# Design review: a minibinder for a Morganellaceae phage tail assembly protein

The target is a phage tail assembly protein from Morganellaceae.

Target sequence: MEKTKVVQLSKPIESNDGKEVYTEIHLHEPALIEVEQFYDAQAKSPNSSLPAMRLLIALVSNIPESVLKKMAITDFNVCREYLLVFLSGNPDFSSGSD

Starting binder sequence: SSEEEELEEFEREAEEVLSRIKKGASSLEEAAKALLSKVNAFAKNAKEKSKYAASIIKTMLEYAIVLARKQ

Structure prediction before any mutation:
Amino acid sequence: MEKTKVVQLSKPIESNDGKEVYTEIHLHEPALIEVEQFYDAQAKSPNSSLPAMRLLIALVSNIPESVLKKMAITDFNVCREYLLVFLSGNPDFSSGSD
Amino acid sequence: SSEEEELEEFEREAEEVLSRIKKGASSLEEAAKALLSKVNAFAKNAKEKSKYAASIIKTMLEYAIVLARKQ
Repeated sequence: MEKTKVVQLSKPIESNDGKEVYTEIHLHEPALIEVEQFYDAQAKSPNSSLPAMRLLIALVSNIPESVLKKMAITDFNVCREYLLVFLSGNPDFSSGSD
Repeated sequence: SSEEEELEEFEREAEEVLSRIKKGASSLEEAAKALLSKVNAFAKNAKEKSKYAASIIKTMLEYAIVLARKQ
């Protein structure tokens, strides 16, 4: 449950070819490789974290970045705040015991 | 070597700010933002390995800012 999040979009977004309409985004906890890709992207854009975070959202939602560019900024920030929990530099075992 | 020393200092400062904000010192939001600005300036001309390390510190500070705002 806490390892996934469903973000209801304030407005739907469409795929570039119009075949898909997304009313919600399903996010999962990033795997190590996805976190590495995020940090690589952020290192290339030190003045802005938006491109790297958009990439991470794409990786954990399976929605292309070009589609995610259409998100309302408030919806993007909801996704960002969820994912920042996992990126805080303490990646282990918030699964609870010890 | 001087980049490594600066990164170690940034890391210590970021960990301290985050720790204090986790304990409720939300007034440190501005300190976190100031430190973030310094890390961004450092990373702009740094070597690739240092840019990567800086991005980890940057992310720690971004999380700290989110926490401060929510408190």

Every structure and outcome reported here is a computed prediction, not a measurement.

## Step 1: Y63S

For the Y63S variant, predicted binding to the target is about unchanged. The mutation replaces a large aromatic side chain on binder helix 3 with a small polar one. Neither version can be placed reliably on the target, so the tie says little about this position. The parent sequence, meaning the best design so far, remains the starting one.

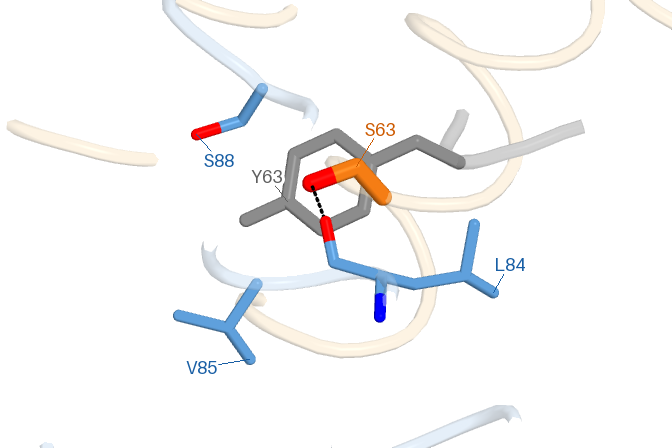
Y63S, with the old side chain in gray, the new one in orange and target residues L84, V85 and S88 in blue. Dashes in these pictures mark polar contacts in a single prediction; some don't hold up in repeat predictions, and the text doesn't count them.

## Step 2: L18N

The L18N variant is predicted to associate less readily than the parent sequence. Neither has a dependable binding mode, so contacts cannot explain the decline. Asparagine is more polar than leucine and less favorable in a helix, which may unsettle binder helix 1. L18 stays.

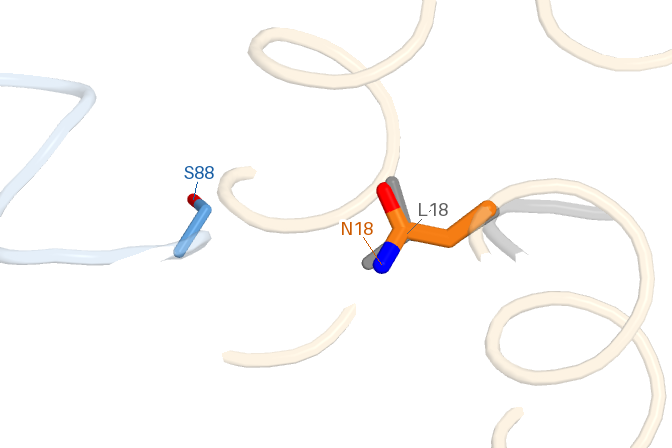
L18N, shown with target residue S88.

## Step 3: I56Q and K58Q

Set against the parent sequence, the variant with I56Q and K58Q is predicted to perform better. The binder now takes a defined position on the target. On its helix 3, Q56 rests against target Y39, while Q58 grazes target Q42 and P46.

Glutamine can lay its methylene groups against a ring while leaving a polar tip in water, which may suit position 56. At position 58 it removes a positive charge but keeps the ability to form hydrogen bonds. The effects cannot be separated, and both mutations carry forward.

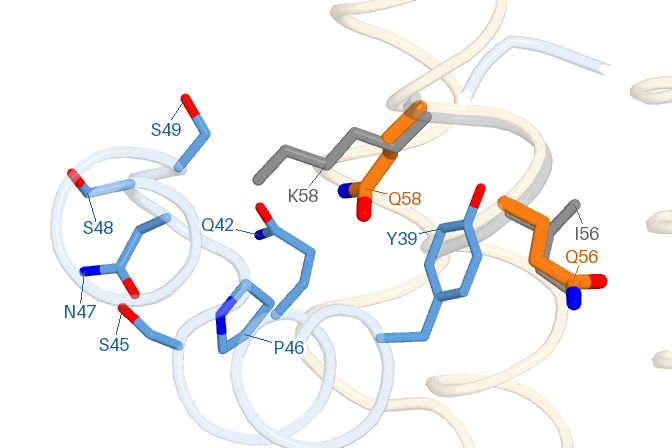
I56Q and K58Q, with target residues including Y39, Q42 and P46.

## Step 4: K44F and K51V

For K44F with K51V, the computed result is a loss of binding relative to the parent sequence. In the parent, K44 on helix 2 brushes target P46, and K51 on helix 3 lies against target A43. The variant no longer has a reliable placement. Trading flexible, charged side chains for hydrophobic ones may suit these sites poorly, though either mutation could be responsible. Both are dropped.

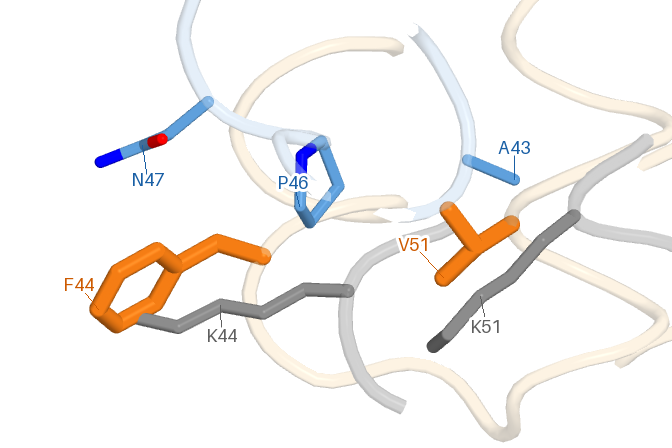
K44F and K51V, with target residues A43, P46 and N47.

## Step 5: K44E

With K44E, binding to the target is predicted to improve. Where the lysine only skims target P46, the glutamate sits against target N47 and forms a hydrogen bond with it. A carboxylate is a good hydrogen bond acceptor, so the gain plausibly comes from giving helix 2 a specific attachment to this target loop. K44E joins the parent sequence.

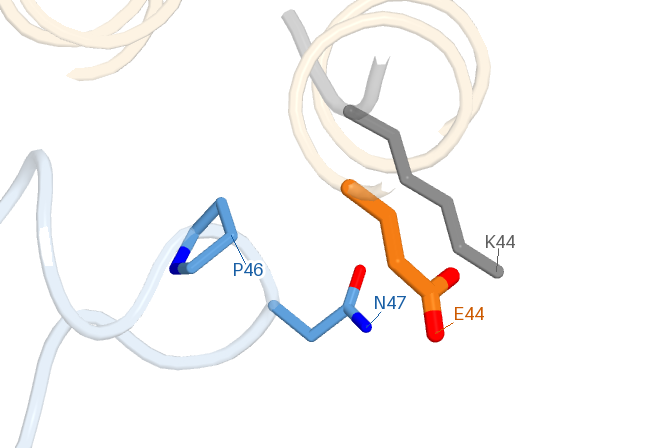
K44E, with target residues P46 and N47.

## Step 6: Q58F and T59W

The variant carrying Q58F and T59W is expected to associate less readily than the parent sequence. In the parent, Q58 now hydrogen bonds to the backbone of target P46, and T59 nestles against target F38, Y39 and L87. F58 cannot make that bond and lies against target Q42 and S49 instead. W59 keeps target F38 and Y39, gives up L87, reaches Q42, S49, M53 and L84, and hydrogen bonds to Q42.

Other contacts shift too. Binder A43 meets target P46, and binder S55 gains a hydrogen bond to the backbone of target Y39. However, binder E44 loses its packing against target N47, and binder E62 its hydrogen bond to target S49. The bulky pair seems to add contacts at the expense of better matched ones. Neither mutation is kept.

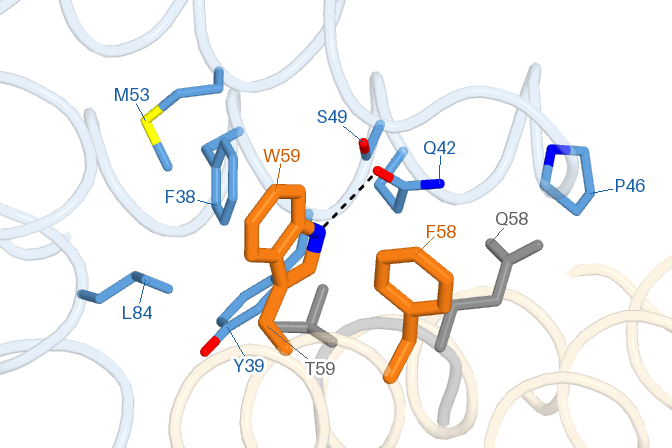
Q58F and T59W, with target residues including F38, Y39, Q42, P46 and S49.

## Step 7: Q56R and T59S

Compared with the parent sequence, Q56R with T59S underperforms in the prediction. R56 lies against target Y39 just as glutamine does. S59, however, makes only glancing contact with target F38, Y39, L84 and L87. Serine lacks threonine's methyl group, so looser packing on this hydrophobic patch is a likely cause, although T59S is not tested alone. The parent is unchanged.

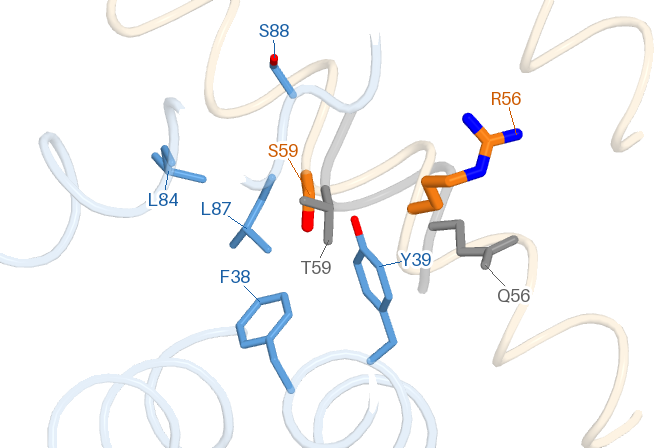
Q56R and T59S, with target residues F38, Y39, L84, L87 and S88.

## Step 8: E62W and Y63E

When binding is modelled for E62W with Y63E, the result is a large loss relative to the parent sequence. On the parent's helix 3, E62 hydrogen bonds to target S49, forms a salt bridge with R80 and leans on L84. Binder Y63 covers target L84, V85 and S88.

The variant has no dependable binding mode. It removes the charge that pairs with target R80 and puts a charge beside hydrophobic side chains, and either change could be costly. Both are discarded.

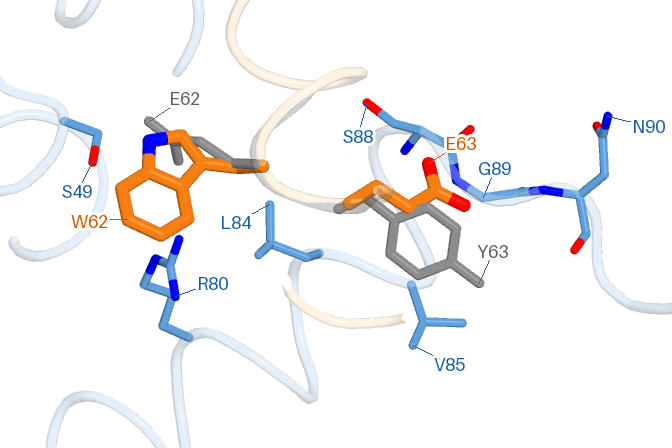
E62W and Y63E laid onto the parent's pose, with target residues including S49, R80, L84 and V85.

## Step 9: S19D and S55A

For the variant with S19D and S55A, predicted binding improves greatly. Position 19 on binder helix 1 has no consistent target contact in either form, and position 55 on helix 3 sits against target Q42 in both, so the contacts do not explain the gain.

Alanine favors a helix more than serine does and avoids burying a hydroxyl group, which may help at position 55. An indirect contribution from D19 is also possible. Both mutations carry forward.

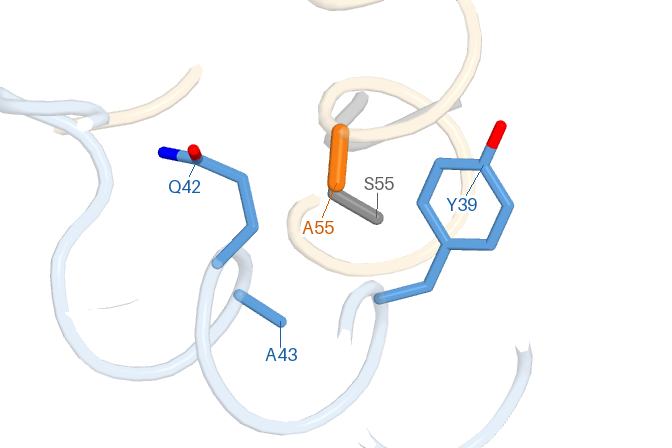
S55A, with target residues Y39, Q42 and A43.

## Step 10: E6L and S27G

The variant with E6L and S27G is predicted to associate about as readily as the parent sequence. Binder position 6 lies on helix 1 and position 27 in a loop. Neither engages the target consistently before or after mutation, which fits the neutral result. The parent keeps E6 and S27.

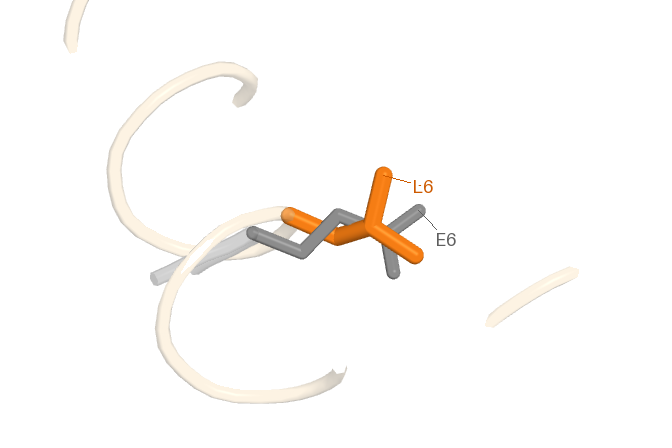
E6L, with no target residue near enough to be drawn.

## Step 11: N40A

Set against the parent sequence, N40A comes out ahead in predicted binding. On helix 2, N40 only brushes target P46, and A40 makes similarly light contact with P46 and N47. The clearer change is a helical turn away, where binder A43 now settles against target P46. The smaller, helix-favoring residue may let helix 2 sit closer to the target loop. N40A is adopted.

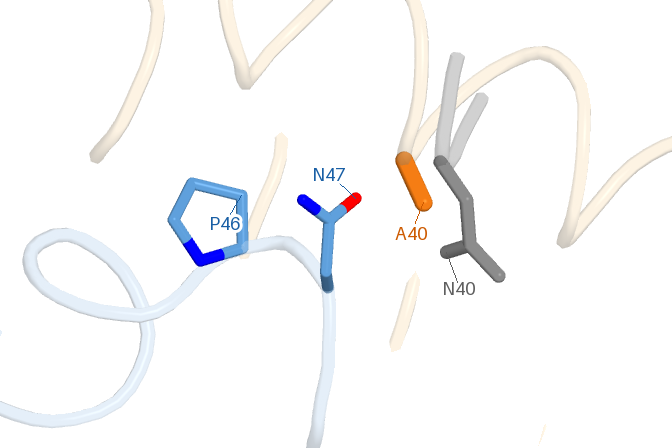
N40A, with target residues P46 and N47.

## Step 12: A43V

For the binder's A43V mutation, the computed result is a large loss of binding relative to the parent sequence. Both alanine and valine contact target P46, so the contacts alone do not account for it. Valine's branched side chain may be too bulky for a close approach to the proline, and it is also less suited to a helix. Alanine stays.

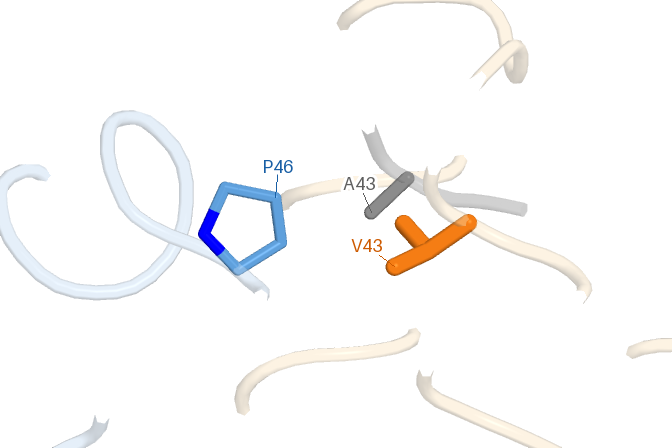
Binder mutation A43V, with target residue P46.

## Step 13: Y52T

With Y52T, binding to the target is expected to deteriorate. Y52 on helix 3 lies across target Y39 and D40, whereas T52 merely grazes target A43. Threonine probably lacks the reach and broad surface needed to cover this part of the target helix. Y52 is retained.

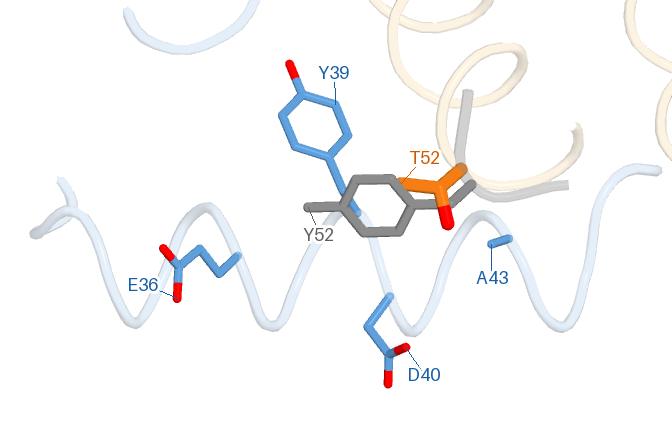
Y52T, with target residues E36, Y39, D40 and A43.

## Step 14: E44D and V66I

The variant with E44D and V66I is predicted to associate less readily than the parent sequence. D44 still hydrogen bonds to target N47. On helix 3, I66 keeps valine's contact with target E81 and adds L84. No lost partner explains the decline: the shorter acid may strain its hydrogen bond, or isoleucine may crowd the target helix. Neither mutation is kept.

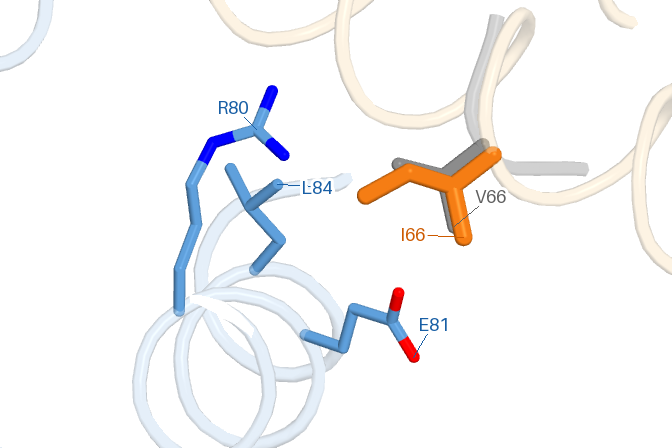
V66I, with target residues R80, E81 and L84.

## Step 15: Q56R and K70R

In predicted binding, Q56R with K70R roughly matches the parent sequence. R56 maintains the contact with target Y39, and R70, near the end of helix 3, preserves lysine's salt bridge with target E81. Each long side chain apparently does the job of the one it replaces. This also points toward T59S as the source of the loss in step 7, though the parent has changed since. Q56 and K70 remain.

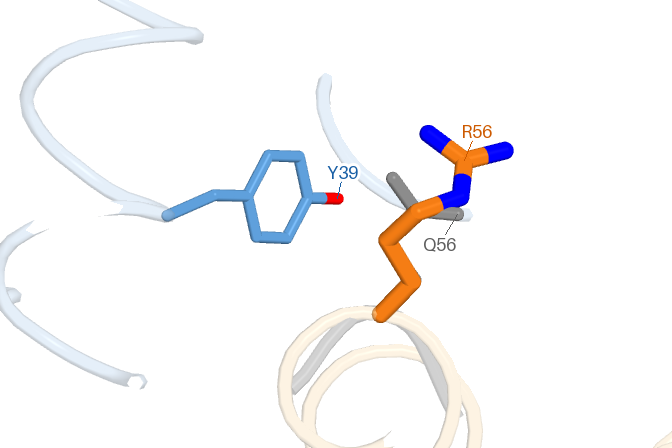
Q56R, with target residue Y39.

## Step 16: Y63M

Modelled binding for Y63M shows a loss relative to the parent sequence. Tyrosine spans target L84, V85 and S88, but methionine retains only S88. A flexible hydrophobic chain seems unable to replace the ring's broad coverage. The neutral Y63S result in step 1 is compatible with this, since that parent has no defined interface to lose. Y63 stays.

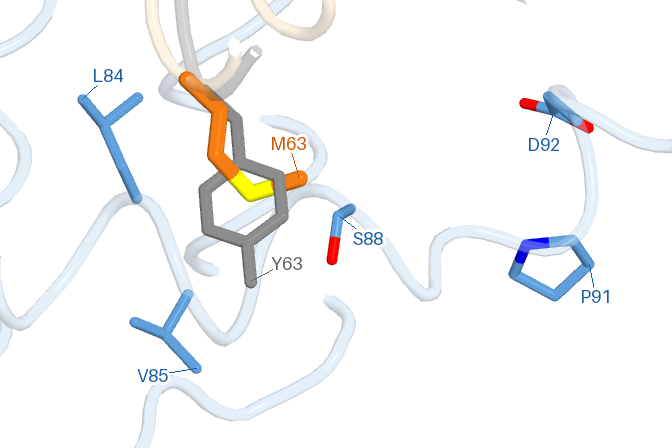
Y63M, with target residues including L84, V85 and S88.

## Step 17: Q56W and E62D

For the variant with Q56W and E62D, predicted binding weakens. W56 keeps the contact with target Y39 and also reaches P91. D62 holds the salt bridge with target R80 and the contact with L84, but loses the hydrogen bond to S49. Aspartate may be too short to serve both polar partners, although a cost from tryptophan cannot be excluded. Both mutations are dropped.

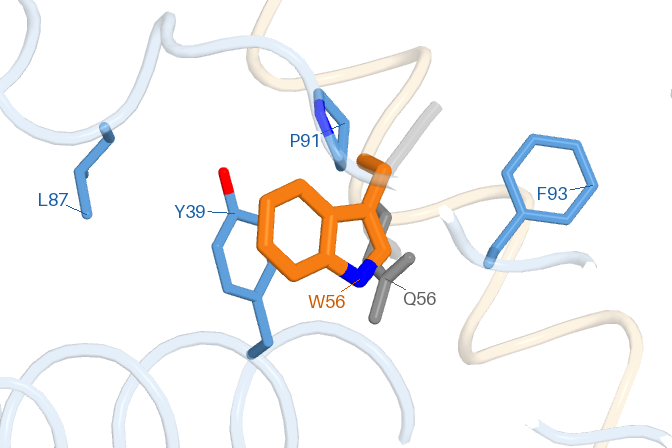
Q56W, with target residues Y39, L87, P91 and F93.

## Step 18: K70H

The K70H variant is predicted to associate far less readily than the parent sequence. K70 forms a salt bridge with target E81, while the histidine variant cannot be placed reliably at all. Histidine is shorter and mostly uncharged at neutral pH. Together with the tolerance of arginine in step 15, this suggests that the position needs a long, positively charged side chain. K70 is retained.

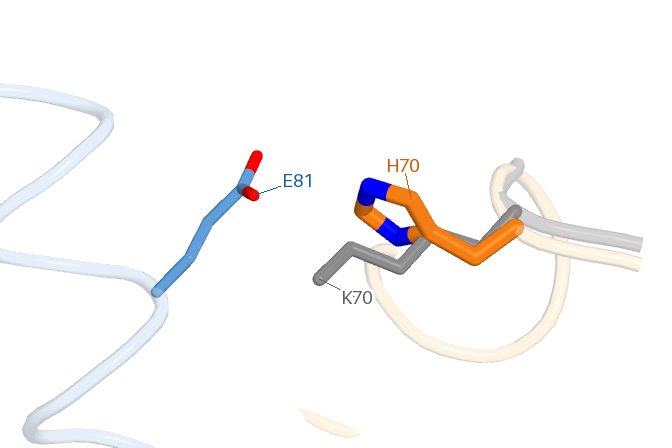
K70H laid onto the parent's pose, with target residue E81.

## The resulting design

The best design is the parent sequence established in step 11, carrying S19D, N40A, K44E, S55A, I56Q and K58Q. Its predicted binding is far better than that of the start, and its interface is modelled with confidence.

Final binder sequence: SSEEEELEEFEREAEEVLDRIKKGASSLEEAAKALLSKVAAFAENAKEKSKYAAAQIQTMLEYAIVLARKQ

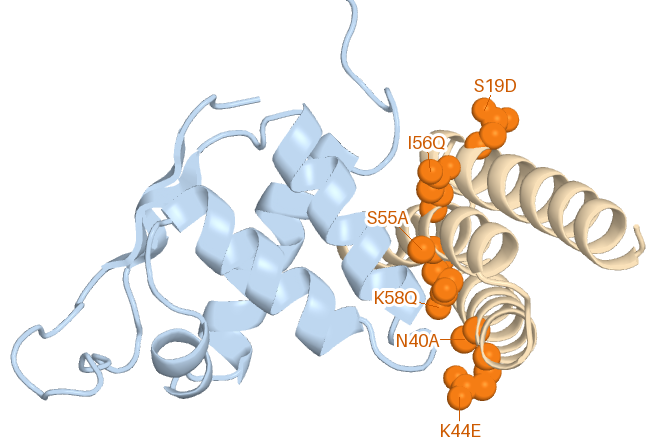
The whole final complex, with the target in pale blue, the binder in pale orange and the side chains that differ from the start as orange spheres.

## What this target wants from a binder

The predictions favor an interface carried mainly by binder helix 3. Around target F38 to A43, they favor an aromatic ring at binder position 52, a small alanine at 55 (tested only with S19D) and a compact threonine at 59, with K51 adding contact. Position 56 accepts glutamine or arginine against target Y39.

Along target R80 to S88, they favor complementary charges around a packed center. Binder E62 links target R80 and S49, binder Y63 covers target L84 and V85, and binder V66 rests against target E81. Lysine or arginine at binder position 70 supplies that glutamate's salt bridge.

At the target's P46 and N47 loop, the preferred arrangement is alanine at binder positions 40 and 43, with hydrogen bonds from binder E44 and Q58.

The predictions argue against valine at binder position 43, histidine at 70 and giving up the rings at 52 or 63. Paired mutations also caution against shortening the glutamates at 44 and 62, changing the size of 59, or making 44, 51, 58 and 62 hydrophobic. Added contact from a bulkier side chain is not, by itself, a sign of better predicted binding.